# Shaping a nanobody against a Tox-REase-5 protein

The target is a Tox-REase-5 domain-containing protein from Neisseria weixii, possibly just one domain of it. Its site combines short strands, including one near the N-terminus, with neighbouring loops.

Target sequence: MSVADSSRDSIVPALVYNNPDSNGNHFVKFDGYEILPDGTVQLIDSKTQLPLWSETTQRSTALNLERVANAVKQNPNFKVMYEFPDETSRNDAFEFIRDSGFAKQIQTRVRE

Starting nanobody, 112 residues numbered sequentially: EVQLVESGGGLVQAGGSLRLSCVASGITSSLFAMAWYRQPPGNERDWVATILPDQRKYADSVKGRFTVSRDNAKNTLYLQMNSLEPEDTATYYCWDATRNIWGQGTLVTVSS

Every structure here, and every gain, loss or tie, is a computed estimate rather than a measurement. Each round mutates the best design so far, called the reference. Mutations are always in the binder, and their contact partners belong to the target.

## S29->N/S30->P/K57->L

What happens with S29->N/S30->P in CDR1 and K57->L in CDR2? The variant is far less likely to bind, by the model. K57 rests against target I35 and L36, while the serines contribute little contact. No reliable pose emerges, so the cause stays unclear.

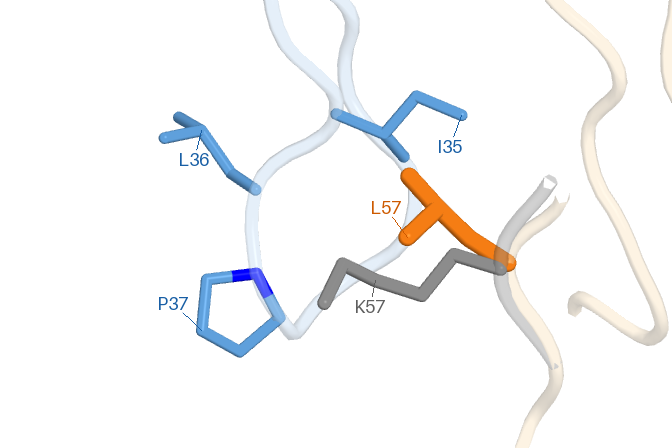
K57->L overlaid on the earlier pose near target I35, L36 and P37, with the old side chain gray, the new one orange and target residues blue. Only one of the repeated predictions is pictured each time, with dashes for its possible hydrogen bonds; only those that persist from model to model count as bonds in the text.

## K57->V/T98->L/N100->L

How does K57->V fare with T98->L/N100->L in CDR3? Predicted affinity is much lower. In the reference, T98 hydrogen-bonds to target S2 and touches V3, and N100 meets N77. Replacing polar side chains may be costly, but the model cannot place this variant confidently.

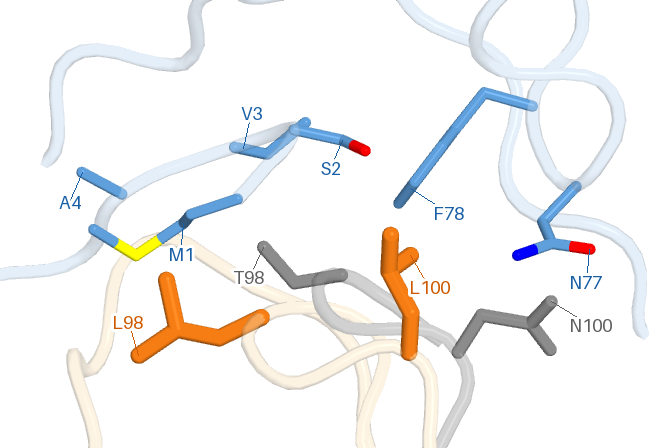
T98->L/N100->L overlaid on the earlier pose near target S2, V3 and N77.

## S30->N/P53->G/K57->R

What about S30->N/P53->G/K57->R? It comes out far behind in the prediction. Glycine removes the CDR2 proline ring that lies against target I11 and Y33, although without a dependable pose no single mutation can be blamed.

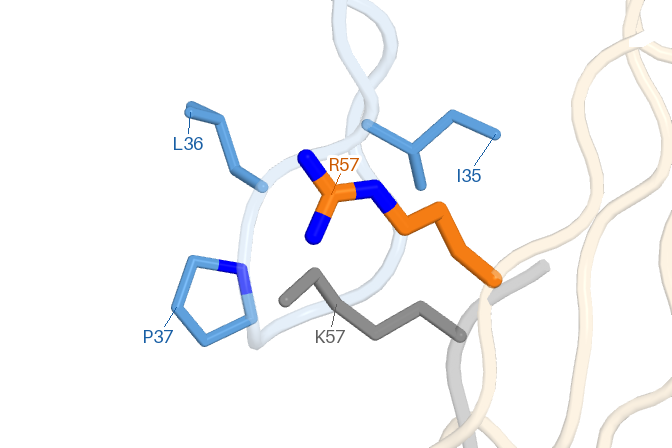
K57->R beside target I35, L36 and P37.

## N100->G

Does N100->G matter? Predicted affinity is about the same, and the reference stays. Glycine only grazes target N77, where asparagine packs, suggesting that this contact is dispensable.

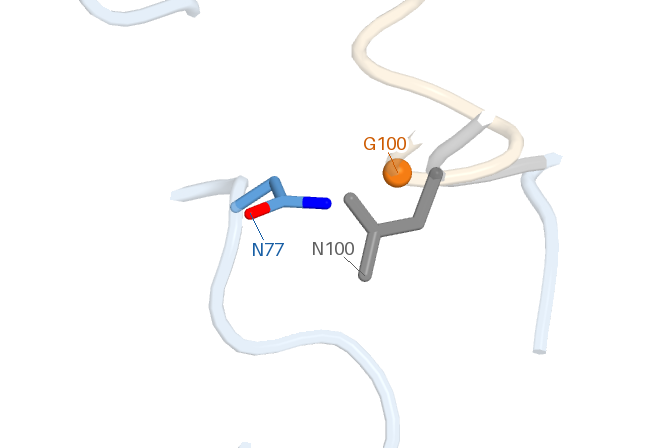
N100->G beside target N77.

## F32->L/A33->L/P53->D

What does F32->L/A33->L/P53->D do? It is predicted to impair binding severely. Binder F32 covers target V3, I11, P13 and Y33, and binder A33 touches F78. Aspartate at 53 may bring charge into a nonpolar patch, but the pose is too uncertain to tell.

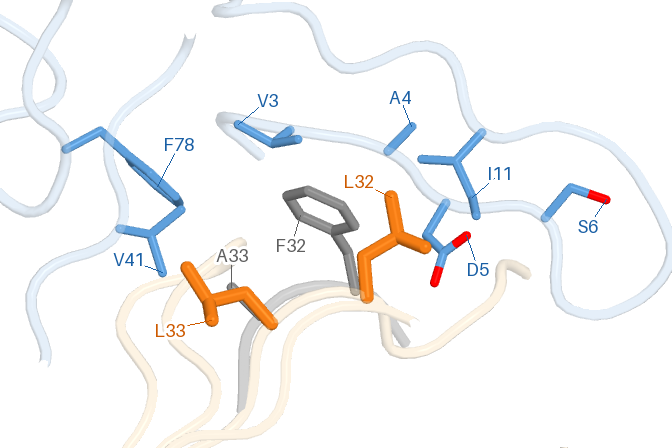
F32->L/A33->L overlaid on the earlier pose near target V3, I11 and F78.

## S30->L/F32->L/A33->S

How does the CDR1 combination S30->L/F32->L/A33->S perform? It underperforms badly in silico. It removes the aromatic ring at 32 and makes the partner of target F78 polar. Either could matter, and no trustworthy pose separates them.

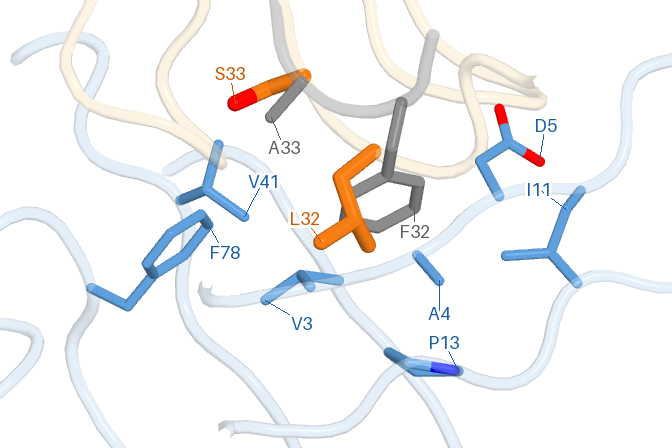
F32->L/A33->S overlaid on the earlier pose near target V3, P13 and F78.

## S29->I/D54->I/R56->Y

What follows from S29->I/D54->I/R56->Y? Binding becomes much less likely, by the model. Isoleucine cannot keep the side-chain hydrogen bond from D54 to target Y33, while R56 only brushes I35. With the placement unresolved, the contacts offer no firm explanation.

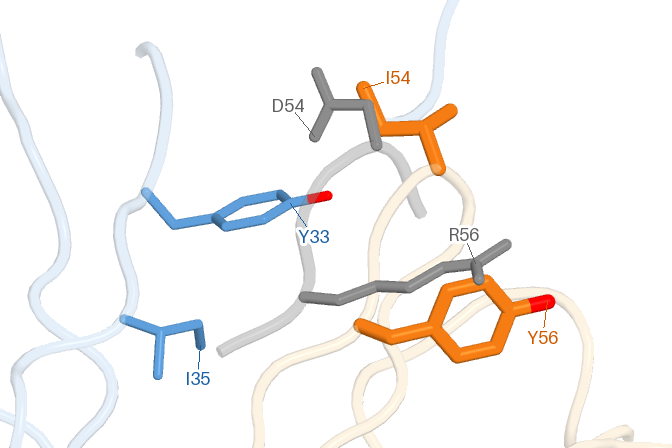
D54->I/R56->Y beside target Y33 and I35.

## A97->I

What does A97->I bring to CDR3? Predicted affinity is higher, and this becomes the reference. The backbone hydrogen bond to target N77 persists, and the larger side chain now packs against N77 and F78. Binder N100 also gains a hydrogen bond to N77. Isoleucine probably fills space that alanine leaves empty.

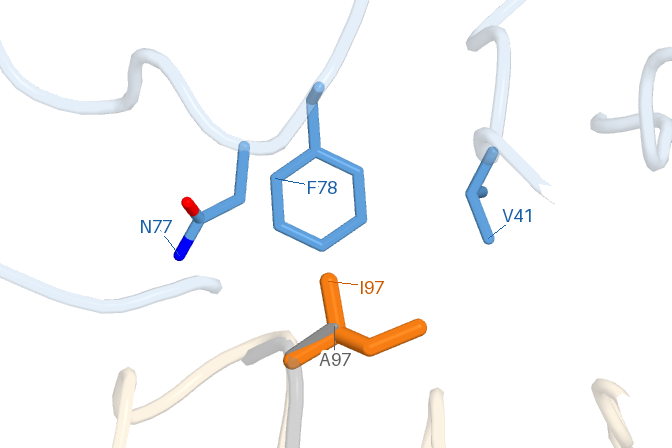
A97->I beside target V41, N77 and F78.

## L52->V/Q55->L/K57->R

How does CDR2 respond to L52->V/Q55->L/K57->R? The variant outperforms the reference in silico and replaces it. V52 keeps leucine's contacts with target Y33, I35 and V41. L55 stays against Y33 but gives up glutamine's hydrogen bond to its backbone.

R57 retains lysine's packing, reaches target P37 and hydrogen-bonds to the I35 backbone. Arginine's longer reach may help, but the credit belongs to the group, and the same mutation does not rescue round 3.

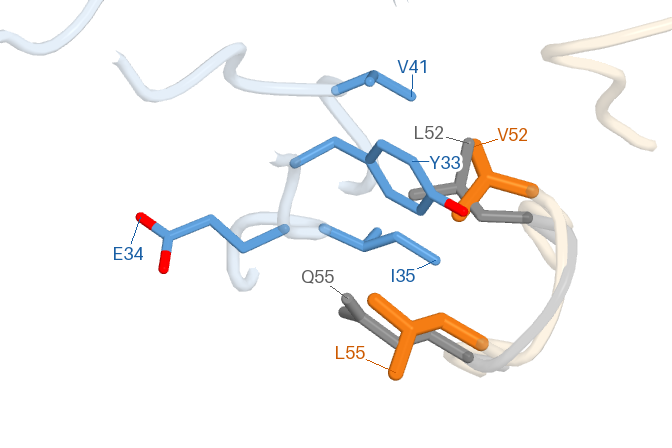
L52->V/Q55->L beside target Y33, I35 and V41.

## I97->L

Does the isomer swap I97->L change anything? It comes out behind in the prediction. Leucine keeps the backbone hydrogen bond and the contact with target F78 but stops packing on N77. Isoleucine's branch close to the backbone seems to fit better, so I97 stays.

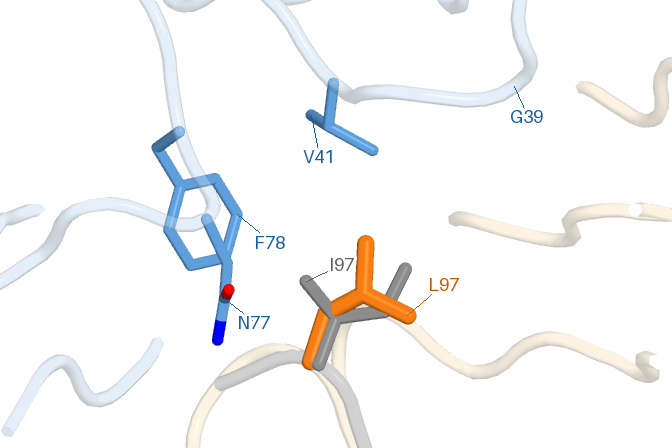
I97->L beside target N77 and F78.

## R56->V

What is the effect of R56->V? The prediction is essentially level, and the reference is kept. Both residues merely skim target I35, which probably explains why size and charge matter little here.

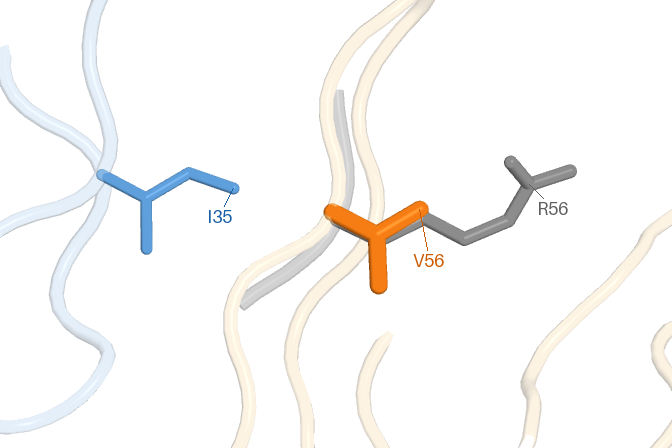
R56->V beside target I35.

## P53->I/R57->K/I97->A

Where does P53->I/R57->K/I97->A lead? Predicted affinity is sharply lower. I53 still contacts target I11 and Y33 but loses the backbone hydrogen bond to Y33. K57 loses its hold on L36 and the bond to I35, and A97 no longer packs on N77 or F78. Undoing I97 probably contributes, given round 8.

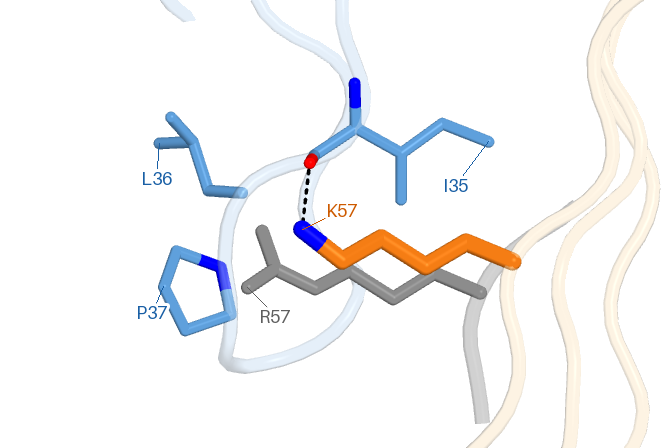
R57->K beside target I35, L36 and P37.

## V52->A/P53->G/L55->Q

How does V52->A/P53->G/L55->Q compare? It roughly ties in silico, leaving the reference in place. A52 keeps valine's partners, while G53 has almost no contact. Q55 hydrogen-bonds to the backbone of target Y33, and binder D54 gains bonds to that tyrosine too. These polar contacts may offset the lost packing.

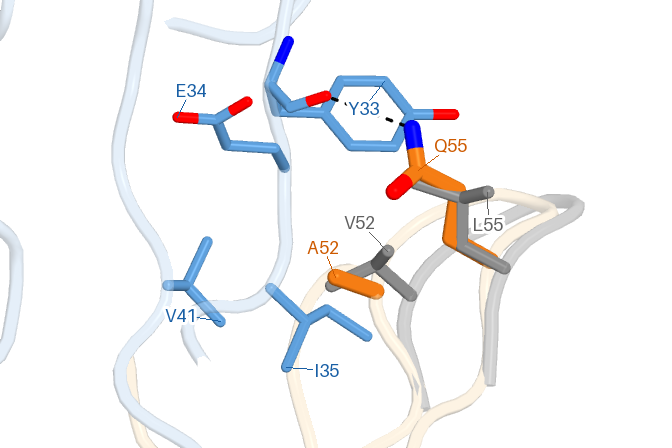
V52->A/L55->Q beside target Y33, I35 and V41.

## F32->I/L55->M/T98->L

What comes of F32->I/L55->M/T98->L? It falls far behind in the prediction, and the pose shifts. I32 only grazes target I11 and Y33, where phenylalanine packs. M55 moves from Y33 to I35, and L98 leaves S2 and V3 for P13 and Y33. Binder T50 loses its hydrogen bond to target G39, so the damage may extend beyond the mutated sites.

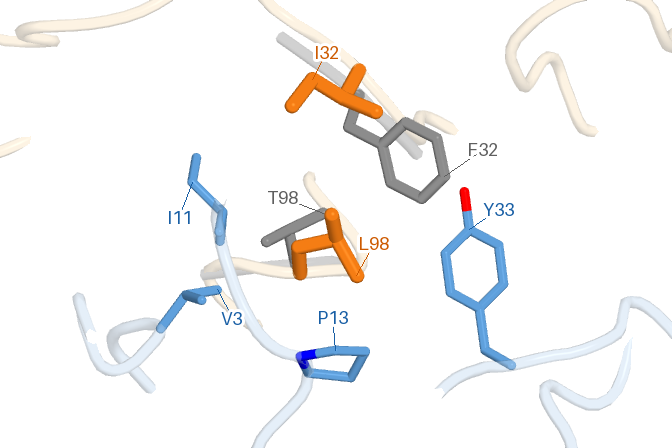
T98->L/F32->I near target V3, P13 and Y33, with the old binder overlaid on the new pose.

## F32->L/P53->L/R56->V

And F32->L/P53->L/R56->V? It is predicted to improve binding and becomes the reference. L32 leaves the patch around target P13 and Y33 for M1, S2 and V3, while L53 packs on P13 and Y33. Binder D54 regains its hydrogen bond to that tyrosine, and V56 remains peripheral.

Since R56->V alone is neutral, the leucines probably account for the gain, perhaps by sharing the nonpolar surface between them. F32->L also appears in rounds 5 and 6, so its value may depend on the accompanying residues.

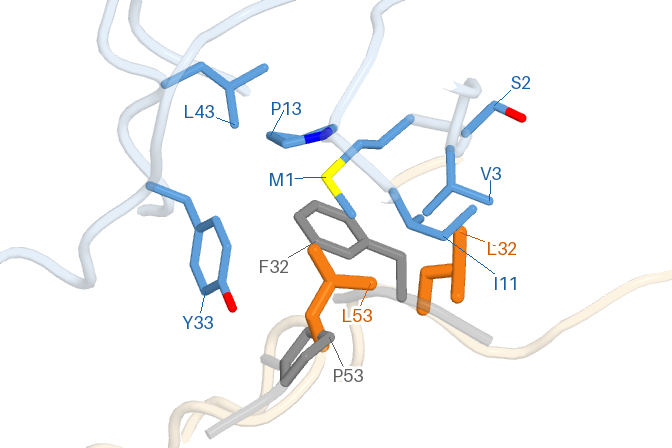
F32->L/P53->L beside target M1, V3, P13 and Y33.

## L32->F/V56->T/I97->Q

What results from L32->F/V56->T/I97->Q? The variant is much less likely to bind, by the model, and its pose moves. F32 trades the target's N-terminus for P13, L43 and F78, while T56 stays marginal. Q97 adds contacts with target T40 and V41 and hydrogen-bonds to the V41 and N77 backbones, but binder D54 loses its bond to Y33. Extra contacts need not mean a better fit, and these do not explain the drop.

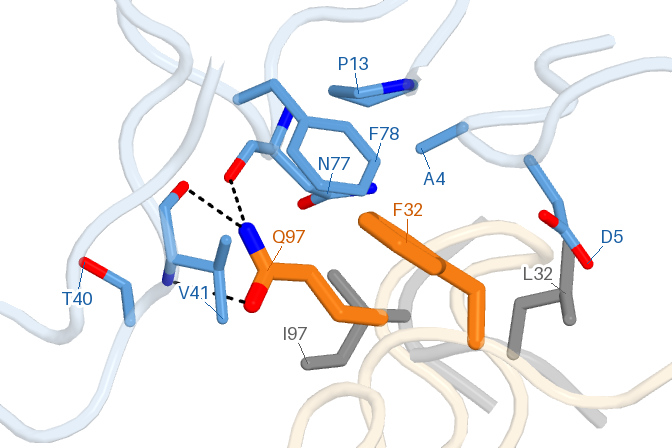
I97->Q/L32->F beside target P13, V41, N77 and F78.

## What this target wants

The best design comes from round 15 and carries F32->L/L52->V/P53->L/Q55->L/R56->V/K57->R/A97->I. It comes out far ahead of the start in the prediction, with a confidently modelled interface.

Final sequence: EVQLVESGGGLVQAGGSLRLSCVASGITSSLLAMAWYRQPPGNERDWVATIVLDLVRYADSVKGRFTVSRDNAKNTLYLQMNSLEPEDTATYYCWDITRNIWGQGTLVTVSS

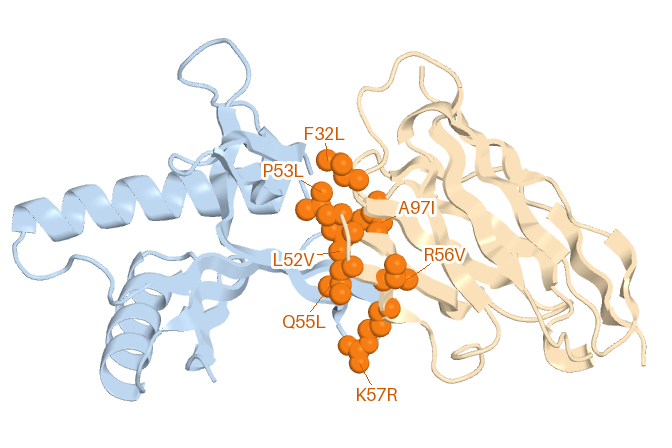
The final complex, with the target pale blue, the binder pale orange and side chains that differ from the start as orange spheres.

The predictions favor isoleucine at binder position 97, against target N77 and F78, the clearest single-mutation preference. They also favor, as a combination, nonpolar V52, L53 and L55 around target Y33 and I35, L32 on the N-terminus, and R57 reaching the I35 backbone. Binder T50, D54 and T98 supply hydrogen bonds to target G39, Y33 and M1, while A33, W47 and W95 add packing, though none of these is tested alone.

Binder positions 56 and 100 tolerate the single changes tried. The predictions argue against leucine or alanine at 97 and, less directly, against replacing T98 with leucine or changing several CDR1 residues at once.